Client: The target is a DUF3791 domain-containing protein from Bacteroides: MSLINQFNKIENMKAIYNHMKFIIKNDFPEIGVYLYVFQKGKCIADYLQDDSSLCKEVALEEYGVPMDIWQESEDN

The starting antibody Fv, numbered sequentially along each chain, is: VH: EVQLVQSGAEVKKPGSSVKVSCKASGGTFSDYYISWVRQAPGQGLEWMGGILGSSGRANYAQKFQGRVTITADESTSTAYMELSSLRSEDTAVYYCARREKNGSEPDIWGQGTLVTVSS VL: NFMLTQPHSVSESPGKTVTISCTRSSGDIGSFLVYWYQQRPGSAPTTVIYRDDERPSGVPDRFSGSIDSSSNSASLTISGLKTEDEADYYCQSMDISAIALVFGGGTKLTVL

Folding the sequences together gives this model.
Amino acid sequence: MSLINQFNKIENMKAIYNHMKFIIKNDFPEIGVYLYVFQKGKCIADYLQDDSSLCKEVALEEYGVPMDIWQESEDN
Amino acid sequence: EVQLVQSGAEVKKPGSSVKVSCKASGGTFSDYYISWVRQAPGQGLEWMGGILGSSGRANYAQKFQGRVTITADESTSTAYMELSSLRSEDTAVYYCARREKNGSEPDIWGQGTLVTVSS
Amino acid sequence: NFMLTQPHSVSESPGKTVTISCTRSSGDIGSFLVYWYQQRPGSAPTTVIYRDDERPSGVPDRFSGSIDSSSNSASLTISGLKTEDEADYYCQSMDISAIALVFGGGTKLTVL
């Protein structure tokens, strides 16, 4: 495995808050970034934003998710 | 009342291009993702691509990559789809559809634009 | 890359209940929101269900949506069928691997 493969990680972000899981997917660099909200293992909402920072703002505004609890995730 | 109003029907020759417009009324343009979906006679719905109103960035179905260009003019709340190198199998009704980014509204669809490609 | 498979056609009598399935070929149906559209002959599609189970204003409550993780499918259920419900019905979900919206093949509902 090349060093380039180690540095090309997909930077998805995850937060768990108030019994919900929040996933930010950075797989759509051409148009934007999705925020997915899961409750009891089921997607209950999605939000398409211009960038990851805006996804975190939506999570804060709509669900109260603190900005400092986001962690890098490899969830698929 | 919120509406998506599309440009009128077009008859085109093979090898030419067509540009269809979709004017949205109501809401803030930057809150929406505008999709283009076509339907050939007797066939199902086929997604072509879309554009995010806040950024003006577009994405495309792989099948149409290189032939389709999707743009938007925020000042007029209008999205455009241009399909080049037209063939007879591009004969279809072309729809625009609007999805609110935060999922607070159901999708709404334009009335459709018939594009006929014939010699 | 996945497909959404719908039955080609379904039929039922007025006043009865019909369920239209939408089966996802790979990936979990519950990981992305499912949308349902009605298309009457000669008309543009209209939304009857969004976000799995939400009805737009003006859509009768006899329309409902559901997700079944065990069969990896979504369903549109129409109770109290009326002749005006004759239409084509399409489900839609997201293909994150192809950065695409994916439609089911459509189901023609006939009300006999």

Consultant: The structures and binding effects discussed here all come from computation, not measurement.

Client: What do light-chain S31E and L33F do in CDR-L1?

Consultant: They are predicted to weaken binding greatly. In the parent sequence, Ser31 grazes target Phe38 and Cys43, while Leu33 rests against target Cys43, Ile44 and Ala45. The mutant cannot be placed reliably on the target, so its contacts offer no explanation. Either the added charge or the bulky ring could be responsible.

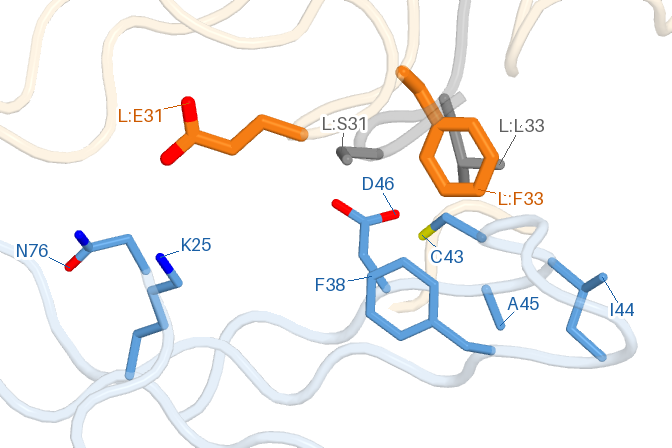
Light-chain S31E and L33F near target Phe38, Cys43, Ile44 and Ala45, with old side chains gray, new ones orange and target residues blue. These views use one predicted model apiece and draw its polar contacts as dashes; some don't hold up in repeat predictions, and the text doesn't count them.

Client: What about light-chain I96R, in CDR-L3?

Consultant: That is a predicted gain, and it enters the parent sequence. Ile96 lies against target Lys25, Phe28 and Tyr36. Arginine keeps the Lys25 contact, reaches target Asn76 and forms a salt bridge with target Asp27. Its reach and charge pairing seem to outweigh having the positive Lys25 nearby.

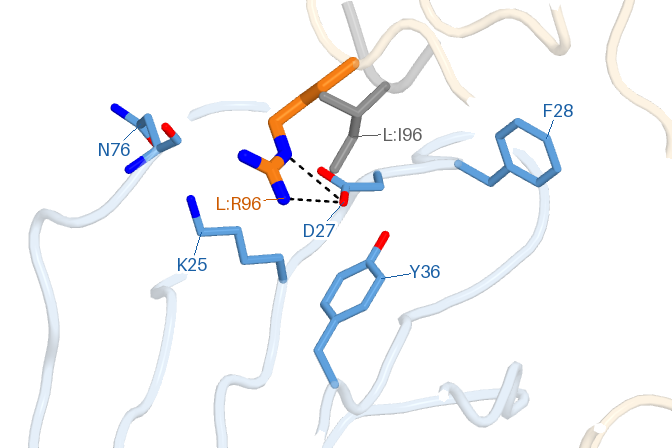
Light-chain I96R with target Lys25, Asp27, Phe28, Tyr36 and Asn76.

Client: And heavy-chain S104K, in CDR-H3?

Consultant: The predicted effect is positive, so the edit is kept. Serine makes no lasting contact with the target, whereas the longer, positively charged lysine pairs with Glu62 on a target helix. That salt bridge plausibly explains the gain.

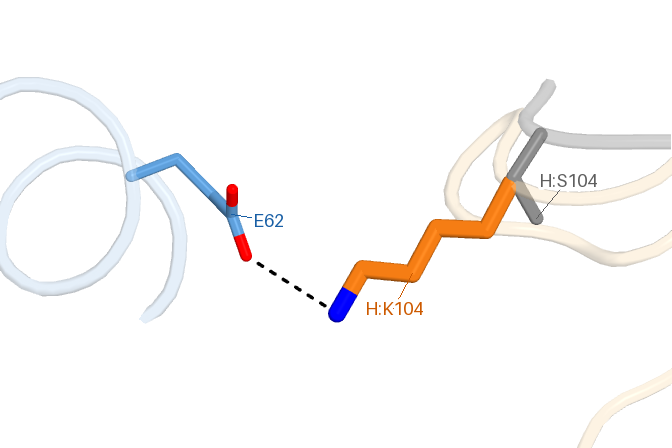
Heavy-chain S104K with target Glu62.

Client: How do light-chain F32V and L33M fare together?

Consultant: They give a predicted loss and are dropped. Phe32 leans on target Tyr36, but valine only brushes target Cys43, and light-chain Met94 and Arg96 meet Tyr36 instead. Met33 retains target Cys43 and Ile44 while giving up Ala45 and Asp46. Contacts with target Phe28 also disappear elsewhere. Poorer coverage of the target strand may matter, though neither edit is tested alone.

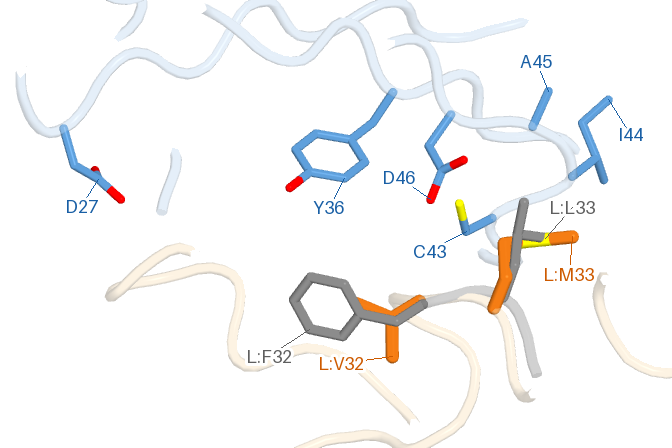
Light-chain F32V and L33M with target Tyr36 and Cys43 through Asp46.

Client: What happens with light-chain L101D, in CDR-L3?

Consultant: Binding is predicted to weaken sharply, and leucine stays. Leu101 sits against target Phe28, while aspartate finds no steady partner. Heavy-chain Tyr33 and light-chain Met94 lose Phe28 too, and heavy-chain Leu52 loses target Ile31. A charge probably disrupts this hydrophobic cluster, at a cost that a new hydrogen bond from heavy-chain Arg57 to the backbone of target Pro29 cannot cover.

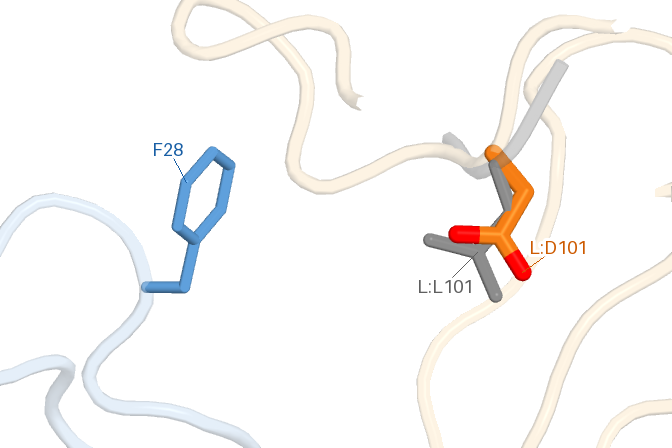
Light-chain L101D with target Phe28.

Client: What about heavy-chain S55T, in CDR-H2, with light-chain F32A?

Consultant: The pair is predicted to strengthen binding, and both edits carry forward. Ser55 only skims target Ile31 and Asp50; threonine hydrogen-bonds to the Ile31 backbone and settles against Asp50. Ala32 leaves target Tyr36 to light-chain Met94 and Arg96. Heavy-chain Lys101 gains a salt bridge with Asp50, although some contacts with target Phe28 and Asp46 go. Threonine's extra methyl may improve the fit, but the credit cannot be assigned to either edit.

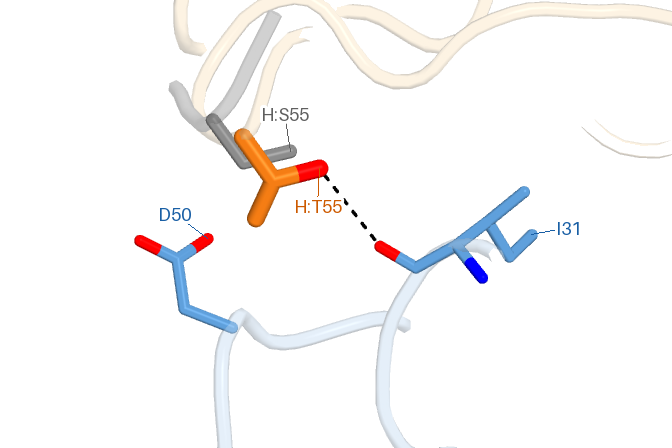
Heavy-chain S55T with target Ile31 and Asp50.

Client: And heavy-chain Y33V, in CDR-H1, with light-chain L33Y?

Consultant: This mutant shows a large predicted loss, leaving the parent sequence unchanged. Heavy-chain Tyr33 spans target Ile31 and Leu48, but valine reaches only Ile31. The new light-chain tyrosine hydrogen-bonds to the backbone of target Ile44 and shifts from Cys43 toward Asp46. The salt bridge between heavy-chain Lys101 and target Asp50 is among the losses elsewhere. Shrinking one side chain, enlarging the other, or both may spoil the fit.

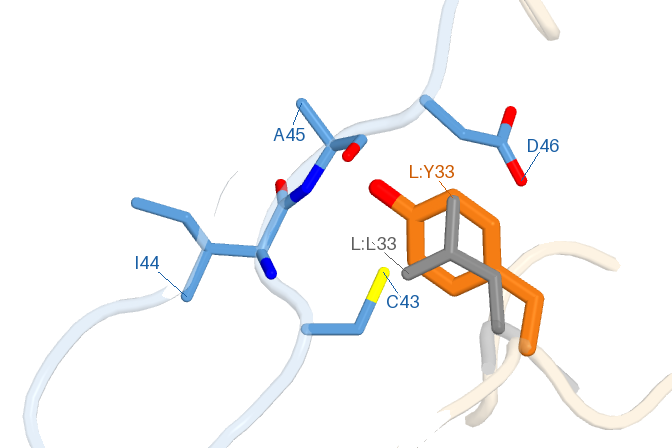
Light-chain L33Y with target Cys43, Ile44, Ala45 and Asp46.

Client: What does light-chain Y35K do, in CDR-L1?

Consultant: Predicted binding is about the same, and the edit is not adopted. Tyrosine has only a glancing contact with target Asp46, and lysine has no stable one. Heavy-chain Arg99 gains a salt bridge to Asp46 and a hydrogen bond to its backbone, so added contacts need not bring a net benefit.

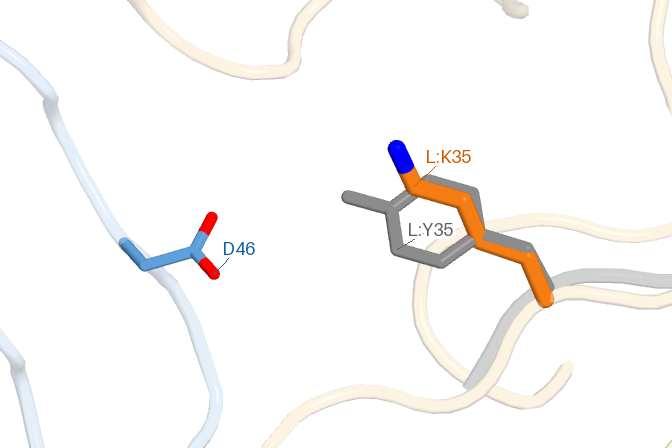
Light-chain Y35K with target Asp46.

Client: How about light-chain M94H, in CDR-L3?

Consultant: The predicted effect is negative, so methionine remains. Both side chains touch target Tyr34 and Tyr36, which leaves the result largely unexplained. Flexible, nonpolar methionine may suit those rings better than a rigid, polar histidine. Farther away, heavy-chain Lys101 also loses its packing against target Leu48.

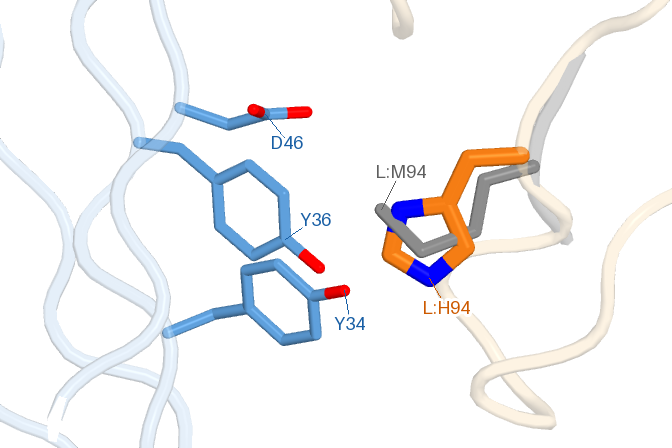
Light-chain M94H with target Tyr34, Tyr36 and Asp46.

Client: What comes of heavy-chain L52Y, in CDR-H2, with light-chain A98T, in CDR-L3?

Consultant: A predicted gain, and both join the parent sequence. Tyrosine preserves leucine's contacts with target Ile31 and Leu48, extends to Gln49 and Asp50, and hydrogen-bonds to Asp50 and the Leu48 backbone. Heavy-chain Lys101 gives up its Asp50 salt bridge. Light-chain position 98 has no steady target contact either way, so the tyrosine's ring and hydroxyl are the likelier cause, though no mutant isolates that edit.

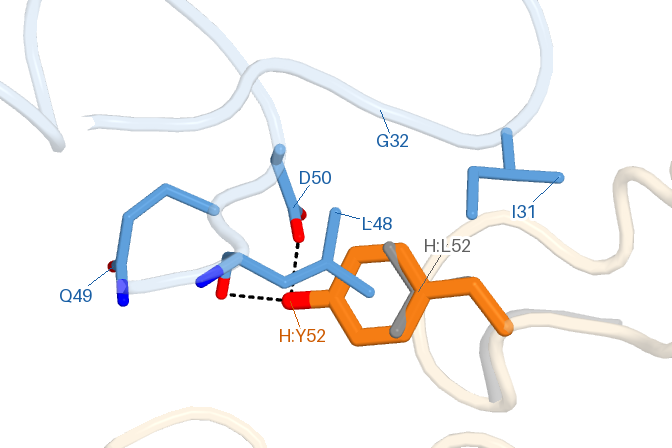
Heavy-chain L52Y with target Ile31, Leu48, Gln49 and Asp50.

Client: And heavy-chain N102S, in CDR-H3, with light-chain R96I?

Consultant: They are predicted to weaken binding substantially, and neither is kept. Serine still touches target Tyr47 but lacks asparagine's hydrogen bond to target Gln49. In this parent sequence, Arg96 lies along target Tyr36 and Phe38 and hydrogen-bonds to the backbone of target Asn76; isoleucine retains only Tyr36. Each edit removes a polar interaction, so both may contribute.

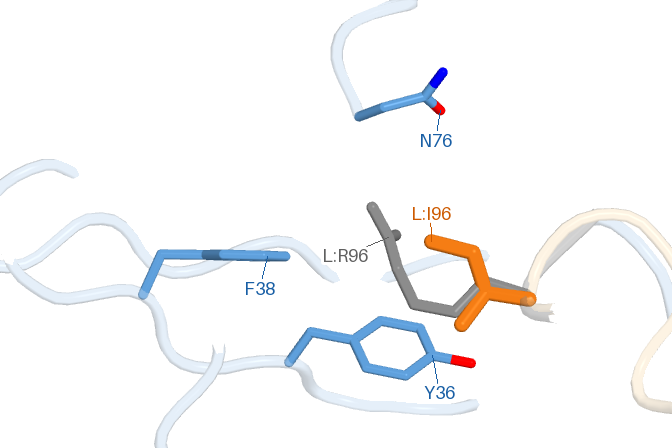
Light-chain R96I with target Tyr36, Phe38 and Asn76.

Client: What about heavy-chain R57F, in CDR-H2, with light-chain R96L?

Consultant: The result is a predicted loss, and both arginines stay. Phe57 contacts target Glu30 and Ile31 but cannot reproduce arginine's hydrogen bond to the Glu30 backbone. Leu96, like isoleucine, holds target Tyr36 while losing Phe38 and Asn76. Elsewhere, hydrogen bonds rearrange and heavy-chain Tyr33 leaves target Ile31 and Leu48. Purely hydrophobic side chains appear insufficient at one or both positions.

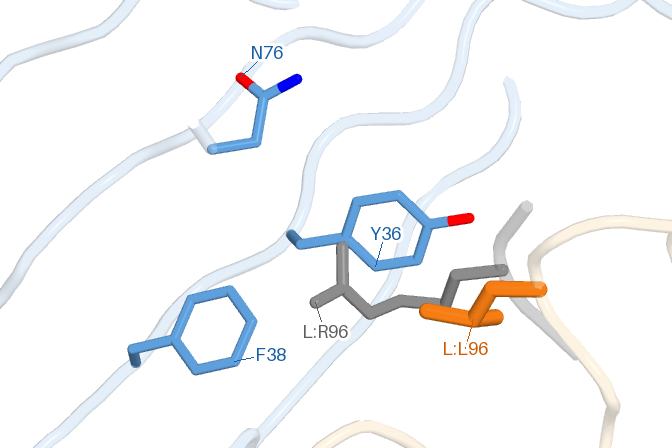
Light-chain R96L with target Tyr36, Phe38 and Asn76.

Client: How does heavy-chain N102D fare?

Consultant: Its predicted effect is neutral, so asparagine is retained. Aspartate has nearly the same shape, rests on target Tyr47 and also hydrogen-bonds to target Gln49. Shape and the ability to accept a hydrogen bond may count for more than charge here.

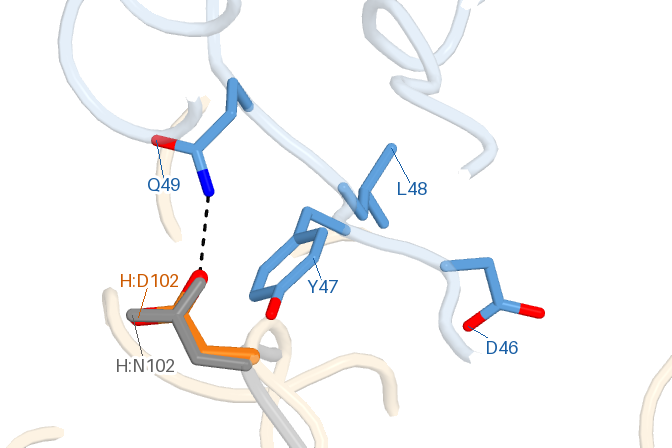
Heavy-chain N102D with target Asp46, Tyr47, Leu48 and Gln49.

Client: What do heavy-chain K104N and light-chain S31G do?

Consultant: They leave predicted binding essentially unchanged and are not carried forward. Asn104 loses the salt bridge to target Glu62, while Gly31 grazes target Phe38 and Cys43 just as serine does. Given the earlier gain from lysine, the contacts do not explain this. The bridge may matter less in this background, or glycine may offset its loss.

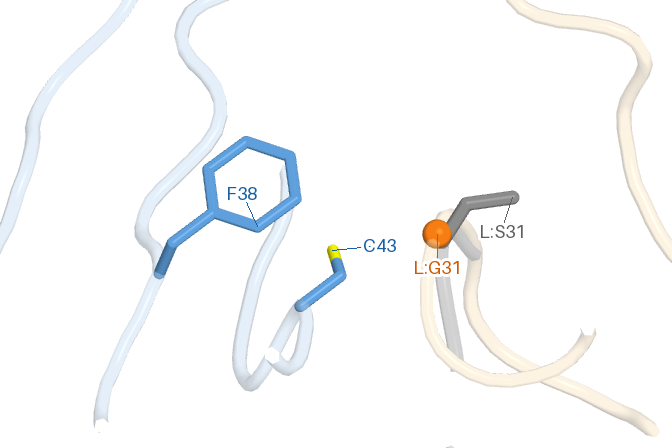
Light-chain S31G with target Phe38 and Cys43.

Client: And heavy-chain N102V?

Consultant: The predicted effect is strongly negative, and the parent sequence stands. Valine keeps target Tyr47, but its side chain cannot hydrogen-bond to target Gln49. Heavy-chain Tyr33 also loses target Ile31 and Leu48, and heavy-chain Tyr52 trades its bond to the Leu48 backbone for one to target Tyr34. Together with the serine and aspartate mutants, this suggests that position 102 needs a polar group long enough to reach Gln49.

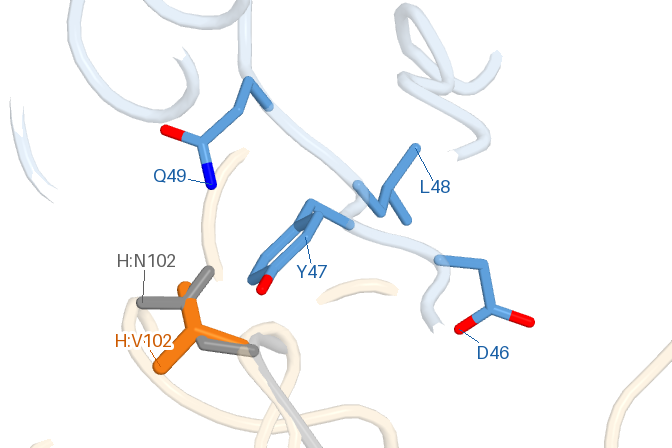
Heavy-chain N102V with target Asp46, Tyr47, Leu48 and Gln49.

Client: Which design comes out best overall?

Consultant: The one carrying heavy-chain L52Y, S55T and S104K with light-chain F32A, I96R and A98T. It is predicted to bind far better than the starting design, and its interface is modelled with confidence. Its sequence is: VH: EVQLVQSGAEVKKPGSSVKVSCKASGGTFSDYYISWVRQAPGQGLEWMGGIYGSTGRANYAQKFQGRVTITADESTSTAYMELSSLRSEDTAVYYCARREKNGKEPDIWGQGTLVTVSS VL: NFMLTQPHSVSESPGKTVTISCTRSSGDIGSALVYWYQQRPGSAPTTVIYRDDERPSGVPDRFSGSIDSSSNSASLTISGLKTEDEADYYCQSMDRSTIALVFGGGTKLTVL

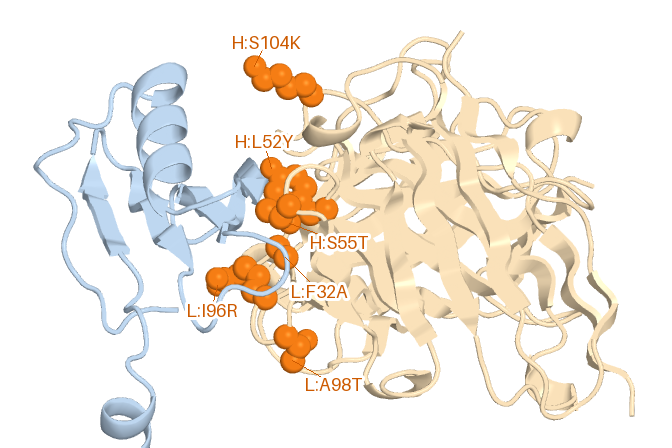
The whole final complex, with the target pale blue, the binder pale orange and side chains that differ from the start as orange spheres.

Client: So what does this target want from a binder?

Consultant: The predictions favor a binder that follows the target's strand residues from Lys42 to Gln49. Light-chain Gly30 and heavy-chain Lys101 pair backbone to backbone with target Cys43 and Leu48, respectively, and light-chain Asp52 meets the charge of target Lys42.

On the heavy chain, they favor tyrosines at 33 and 52 over target Ile31 and Leu48, hydroxyl-bearing residues at 52, 54 and 55 around target Asp50, and asparagine or aspartate at 102 for target Gln49. Arg57 bonds to the target backbone, while Lys104 reaches target Glu62 but may be dispensable.

On the light chain, they favor leucine at 33, methionine at 94 beside target Tyr34, and arginine at 96, which can both cover aromatic rings and donate a hydrogen bond.

They argue against aspartate at light-chain 101, histidine at light-chain 94 and valine at heavy-chain 102. Aromatic rings at light-chain 33 and purely hydrophobic residues at light-chain 96 also look worth avoiding, though that evidence comes mostly from paired edits.